# Mutating a nanobody against a RanBP2-type domain-containing protein

The target was a RanBP2-type domain-containing protein from Halobacteriales, possibly just one domain of it.

Target sequence: MSVRLTTDGSSPADARRVVIDADDPTARWRWRCPNRHCDWEPTNNHVWCATCASLHGVDPEYWELVDTKTGERVPWGSIELR

Starting nanobody, numbered sequentially along the chain: QVQLVETGGGLVQAGGSLRLSCAASGSNFIIKNVGWFRQAPGKEREFVATIRWRDGSAYYADSVKGRFTISRDNGKNMVYLQMHSLKPEDTAIYYCAALVTRRNTGTTIREYWGQGTQVTVSS

Predicted structure:
């Protein structure tokens, strides 16, 4: 019985930890939904983008954020909101 | 919609000072954050400073801390970047950007950018 998703060979637990401070006024400029919107919100185990939700035919639910400083997509499981 | 206009750029000698202004205009908008960014020729746009409109909290890039001050005029939708001790490395086009919501309709944040103003620091 496998407990891993193995499509790319990564482990289920990402060893990286990225901290986003909710009181940091730079966070909304830097961290974006995959469609580059700044109006994302955490949910239980993923991220919801209010702008995507307002657009017809766009799925607003994501499991990653984009770091616009590096261009990297960062898995939600690696992110700690403070 | 919202329009942002920067003013105050120019040529200054190293060690000098400039004050940039950003005027936000339009109807039915509420400012959430304003930031200053800059882009030197051949380089990517970089963050300089931001101010949260609600309480005036400011944050700065390490390269400008202690030399630049961001501030706002609470009643006029104006944001300023006071620059002191300017270095040739500060030469760039400086952009004002704002995150806003529409008055009375809720939570969708829109991002607007100004046209930029040139700052040139001669050695």
């Amino acid at each position: 019985m496998s407990v891993r998703l193995t499509t790319d060979g990564s482990s289920p637990a990402d060893a990286r930890r990225v901290v986003i401070d909710a009181d940091d006024p730079t966070a909304r400029w830097r961290w974006r939904c995959p469609n580059r919107h700044c109006d994302w919100e955490p949910t239980n185990n993923h991220v919801w983008c209010a702008t995507c939700a307002s657009l017809h035919g766009v799925d607003p639910e994501y499991w990653e954020l984009v770091d616009t400083k590096t261009g990297e997509r960062v898995p939600w499981g690696s992110i700690e909101l403070r | 919609q919202v329009q942002l206009v920067e003013t105050g750029g120019g040529l200054v000698q190293a060690g000098g000072s400039l004050r940039l202004s950003c005027a936000a205009s339009g109807s039915n908008f509420i400012i959430k954050n304003v930031g200053w960014f800059r882009q030197a020729p051949g380089k990517e746009r970089e963050f300089v400073a931001t101010i949260r409109w609600r309480d005036g909290s400011a944050y700065y890039a390490d390269s400008v801390k202690g030399r630049f001050t961001i501030s706002r005029d609470n009643g006029k939708n104006m944001v300023y970047l006071q620059m002191h001790s300017l270095k040739p490395e500060d030469t760039a086009i400086y952009y004002c950007a704002a995150l806003v919501t529409r008055r009375n309709t809720g939570t969708t944040i829109r991002e607007y950018w100004g046209q930029g103003t040139q700052v040139t620091v001669s050695s």

All structures and effects described here came from computation, and none was measured in an experiment.

## Round 1: Y59Q

Y59Q, in CDR2, left computed binding essentially unchanged. The tyrosine had rested against the target's P25 and T26. Glutamine kept that packing and added hydrogen bonds to target D24 and T26, but elsewhere the binder's E111 lost its salt bridge to target R32 and its contact with target W29. The gains and losses may have cancelled, and the starting design remained the current lead.

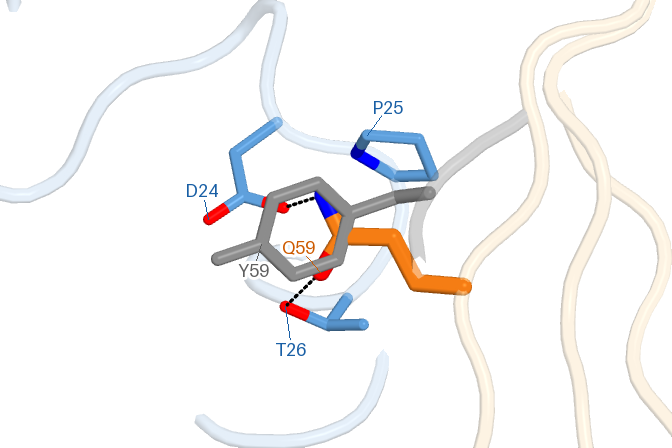
Y59Q beside target D24, P25 and T26, with the old side chain in gray, the new one in orange and the target's residues in blue. Throughout, dashed lines are the polar contacts of just the one model drawn; the discussion ignores those that don't recur across predictions.

## Round 2: T50F

T50F was predicted to destabilize the complex and was dropped. In CDR2, the threonine had nestled against the target's P25, T26 and W29 and hydrogen-bonded to W29. Phenylalanine is much larger and has no hydroxyl, so it probably suited neither the space nor the polar partner. The mutant could not be placed reliably on the target, which left its new contacts unknown.

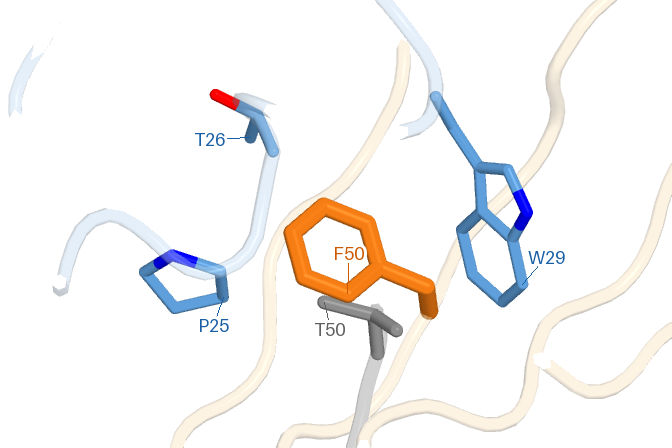
T50F with target P25, T26 and W29.

## Round 3: G35L and S57A

With G35L and S57A, computed binding went down, and neither was kept. G35 in CDR1 had only grazed the target's W29, while S57 in CDR2 had made no consistent contact. Leucine may have crowded the tryptophan where glycine had left room, but the modelled arrangement was uncertain and the two mutations could not be judged separately.

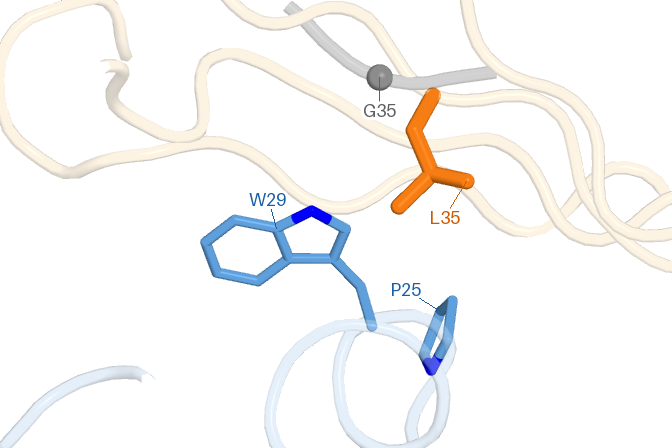
G35L near target P25 and W29.

## Round 4: V34K and L99Y

V34K with L99Y made the nanobody less likely to bind, by the model. V34 in CDR1 had lain at the edge of the target's W29, and L99 in CDR3 had fitted against target R28, W29 and C38. No dependable binding geometry emerged for the mutant. Either a charge replacing valine or a broad ring replacing leucine could have disturbed this patch, and the pair was discarded.

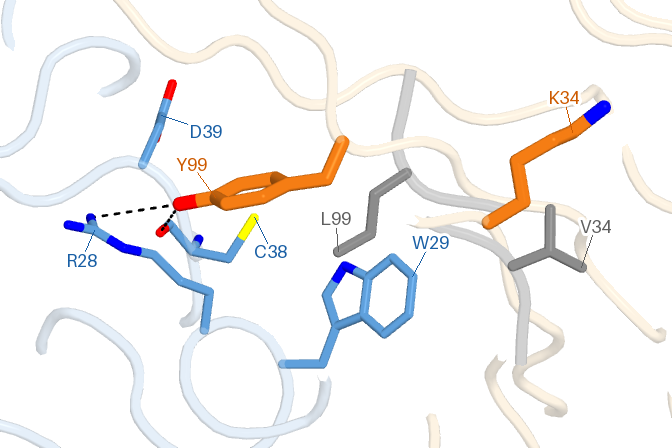
L99Y and V34K with target R28, W29, C38 and D39.

## Round 5: Y59G

Computed binding went up with Y59G, which became the current lead. Removing the ring left only a faint contact with the target's P25 and T26, while the binder's R52 gained a hydrogen bond to the backbone of target A22. Glycine's small size and flexibility may have let CDR2 settle more favorably than either tyrosine or glutamine allowed. A side chain can touch the target without being the best choice for its position.

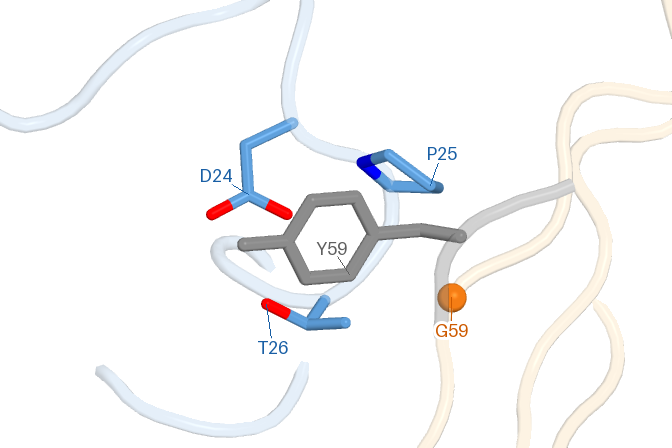
Y59G beside target D24, P25 and T26.

## Round 6: T50I and T107Y

T50I and T107Y together were predicted to destabilize the complex severely, and the current lead stayed. Isoleucine retained threonine's branched shape but added bulk beside the target's P25, T26 and W29, and its side chain could not hydrogen-bond to W29. T107 in CDR3 had merely brushed target E41. The mutant's placement was unreliable, and although the result echoed round 2, the new tyrosine could also have contributed.

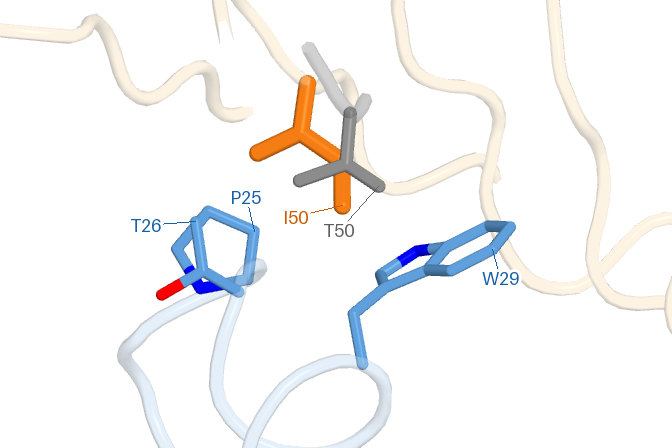
T50I with target P25, T26 and W29.

## Round 7: V34F and T50F

Combining V34F with T50F sent computed binding sharply down, so both were rejected. Aromatic rings replaced the valine that skirted the target's W29 and the threonine that hydrogen-bonded to it, and the model found no convincing complex. Crowding was a plausible cause. T50F had already been unfavorable alone in the starting design, but the share due to V34F remained unclear.

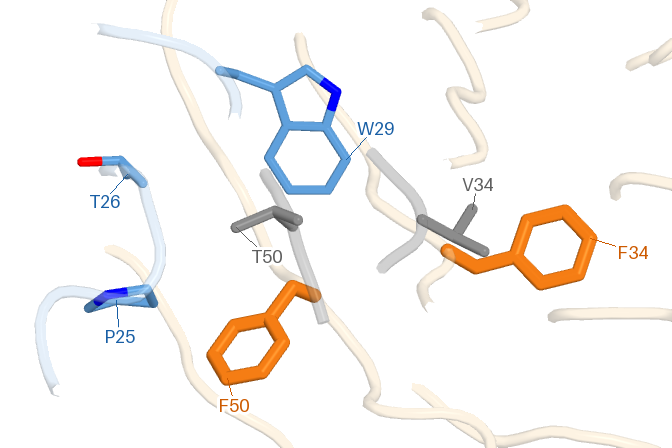
T50F and V34F with target P25, T26 and W29.

## Round 8: L99R and I109L

The CDR3 pair L99R and I109L left the nanobody far less likely to bind, by the model, and was not adopted. Arginine preserved leucine's contacts with the target's R28, W29 and C38 and added a hydrogen bond to the C38 backbone, but it brought a positive charge close to R28. L109 lay against target D39 as isoleucine had, while the binder's R52 lost its bond to the backbone of target A22. Charge repulsion was the likelier culprit, though L99R was not tested alone.

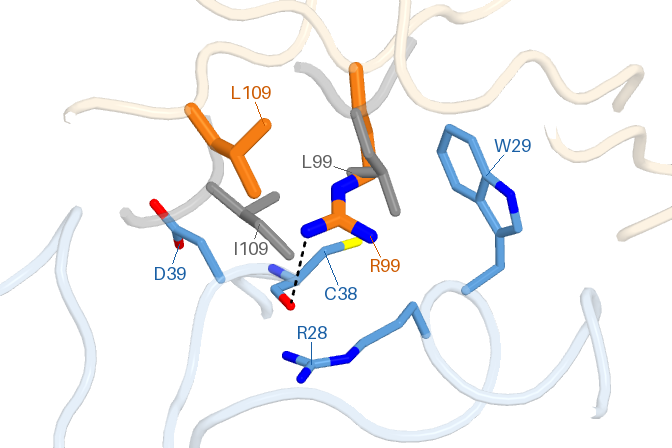
L99R and I109L with target R28, W29, C38 and D39.

## Round 9: N33E

N33E, in CDR1, lowered computed binding and was set aside. Glutamate leaned on the target's W29 as asparagine had and even gained a hydrogen bond to it, while the binder's E111 lost its packing against target C38. Partly burying a carboxylate means stripping water from a charge, and that cost may have exceeded the value of the new bond.

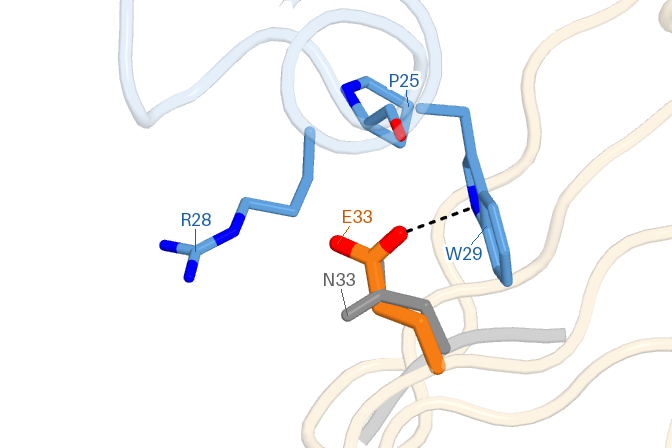
N33E near target P25, R28 and W29.

## Round 10: A58L and I109L

A58L with I109L was predicted to stabilize the complex, and both entered the current lead. In CDR2, L58 only skimmed the target's P25, as alanine had, but the neighboring S57 now packed against that proline. Position 109 exchanged firm contact with target D39 for light contacts with target R28, D39 and A50. The binder's E111 settled against D39 and gave up its salt bridge to target R32. The benefit seemed to come from adjustments in the loops, and this round could not assign it to either leucine.

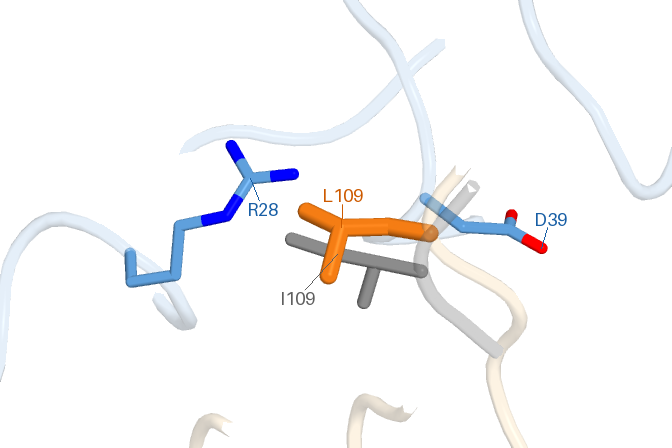
I109L with target R28 and D39.

## Round 11: T50P and R110K

Computed binding fell steeply with T50P and R110K, and neither was carried forward. Proline still met the target's P25 and T26 but lost both the packing and the hydrogen bond with W29. In CDR3, lysine failed to maintain the salt bridge that R110 had made with target D39, so keeping the charge had not preserved the interaction.

The binder's T108 also left target W48, and E111 lost its hydrogen bonds with target C38 and D39. New contacts, including a hydrogen bond from binder N33 to target W29, evidently did not compensate. Either mutation could have driven the decline.

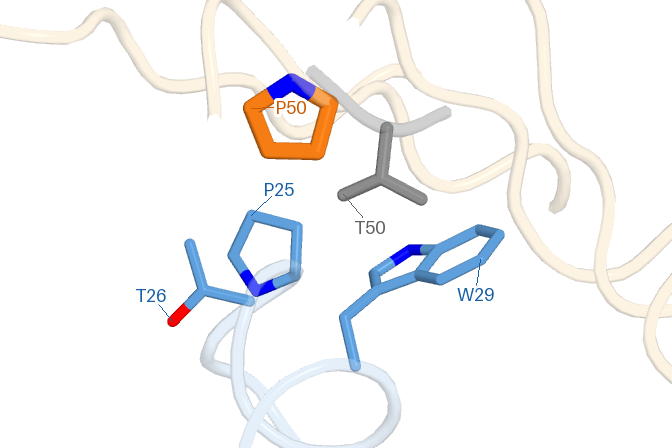
T50P with target P25, T26 and W29.

## Round 12: N33T and R54S

By the model, N33T with R54S made the nanobody more likely to bind, and this variant became the current lead. Threonine kept asparagine's contact with the target's W29, and position 54 in CDR2 had no lasting target contact before or after. The binder's R52 gained a hydrogen bond to the backbone of target D23. A compact, neutral threonine may have suited the tryptophan better than asparagine or glutamate, but R54S could also have helped indirectly.

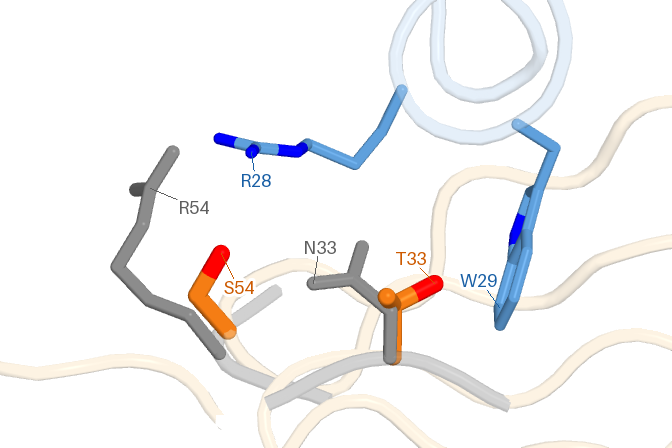
N33T and R54S with target R28 and W29.

## Round 13: K32R

K32R made no appreciable difference to computed binding and was not retained. Neither lysine nor arginine at this CDR1 position engaged the target consistently, so a neutral result for the conservative swap was unsurprising. Added contacts elsewhere, from binder R52, L109 and E111 to target P25, R28 and H37 respectively, brought no predicted advantage.

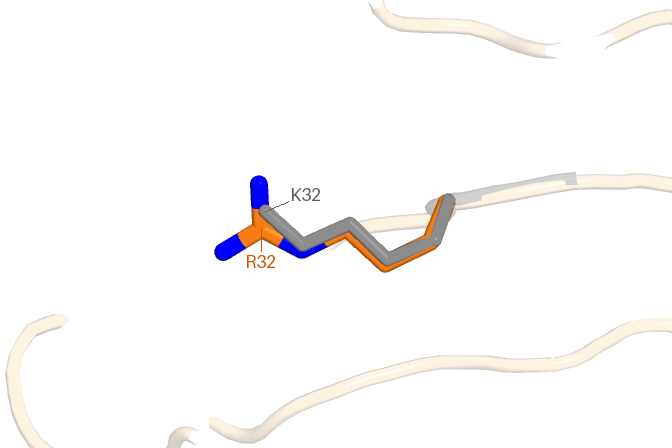
K32R, with no target residue close enough to be drawn.

## Round 14: L58A

Reversing an earlier mutation with L58A was predicted to destabilize the complex, so leucine stayed. Its slight contact with the target's P25 disappeared, and the nanobody shifted on the target. Framework residue F47 lost target T26 and W29, and the binder's T50 lost P25, while its K32 and T33 moved against P25. This single change suggested that L58 helped hold the binding orientation despite making little direct contact.

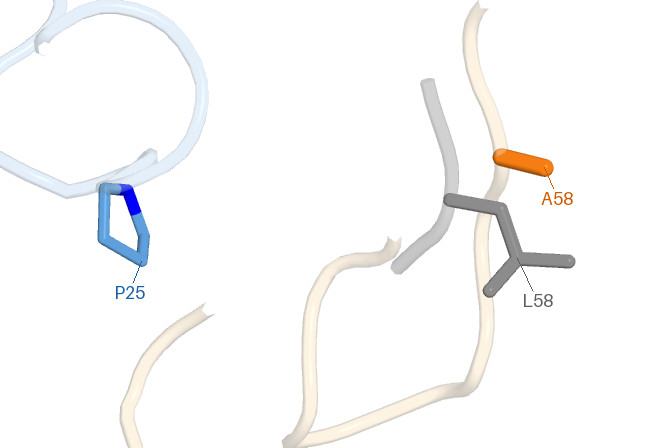
L58A near target P25.

## Round 15: S57K

With S57K, computed binding stayed about level, and the current lead was unchanged. Lysine kept serine's contact with the target's P25 and reached target D23, forming a salt bridge and a hydrogen bond to its backbone. The binder's R52 also formed a salt bridge with D23. Such charge pairs on an exposed loop compete with water and restrict flexible side chains, which may explain why they added so little.

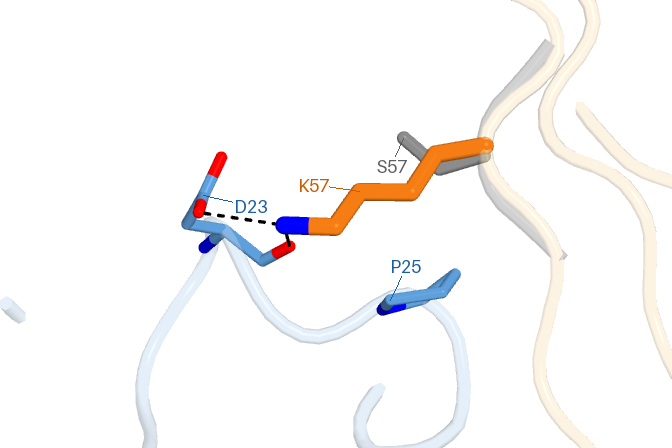
S57K with target D23 and P25.

## Round 16: T108S and L109P

T108S and L109P in CDR3 brought computed binding down and were rejected. Serine, which lacks threonine's methyl group, lost the packing against the target's W48 and hydrogen-bonded to target E41 instead. Proline made only glancing contacts with target D39, E41 and A50. The binder's E111 regained its salt bridge to target R32 and packed against target C38 in place of D39. Either the lost tryptophan contact or proline's constraint on the loop could have been responsible.

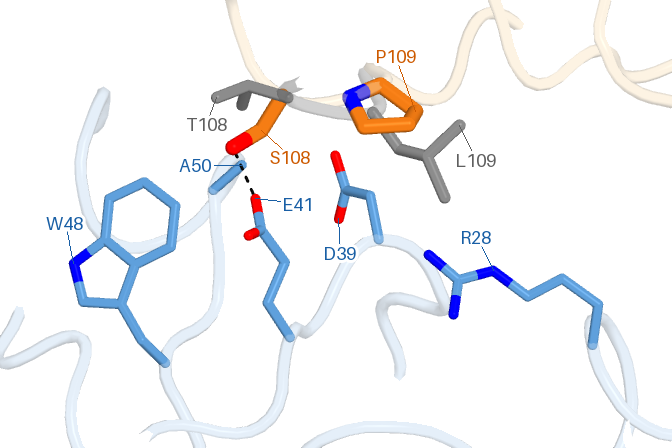
T108S and L109P with target R28, D39, E41, W48 and A50.

## Round 17: R102L

R102L was predicted neither to stabilize nor to destabilize the complex noticeably, and it was not kept. This CDR3 position made no persistent target contact as arginine or leucine, which probably explains why losing the charge mattered so little.

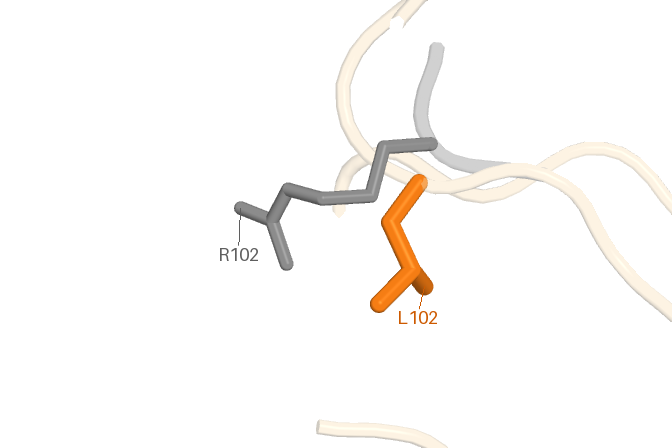
R102L, with no target residue near enough to be drawn.

## What the target wants from a binder

The best design overall came from round 12 and carried N33T, R54S, A58L, Y59G and I109L. Its predicted interface was confident, and its computed binding was far above that of the starting nanobody.

Final sequence: QVQLVETGGGLVQAGGSLRLSCAASGSNFIIKTVGWFRQAPGKEREFVATIRWSDGSLGYADSVKGRFTISRDNGKNMVYLQMHSLKPEDTAIYYCAALVTRRNTGTTLREYWGQGTQVTVSS

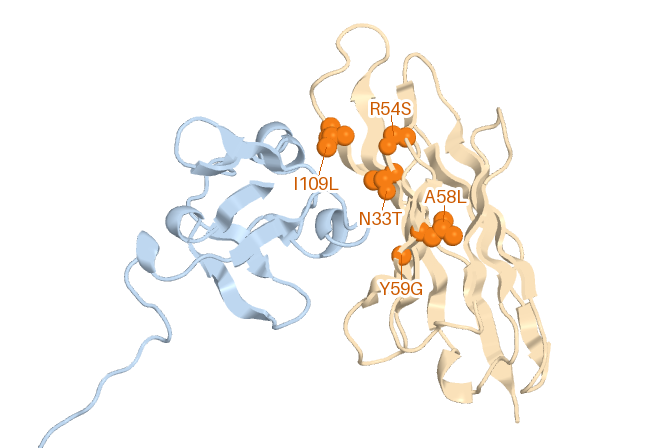
The whole final complex, with the target in pale blue, the binder in pale orange and the side chains that differ from the start as orange spheres.

The predictions favored surrounding the target's W29 with uncharged side chains: the binder's T33, F37, F47, T50, A97 and L99. Position 50 appeared to need a small hydroxyl-bearing residue that could meet target P25 and T26 while hydrogen-bonding to W29. Every variant that replaced this threonine or the aliphatic L99 fared worse, although most carried a second mutation.

In CDR2, the model favored glycine at 59 and leucine at 58, with R52 bonding to the backbone of target A22 and D23. In CDR3, it favored designs that kept T108 against target W48, R110 paired with target D39, and E111 hydrogen-bonded to target C38 and D39.

The predictions argued against extra bulk or charge around the target's W29, and probably against a positive charge beside its R28. Added hydrogen bonds and salt bridges did not by themselves raise computed binding, which seemed to depend more on how well the nanobody sat around that tryptophan.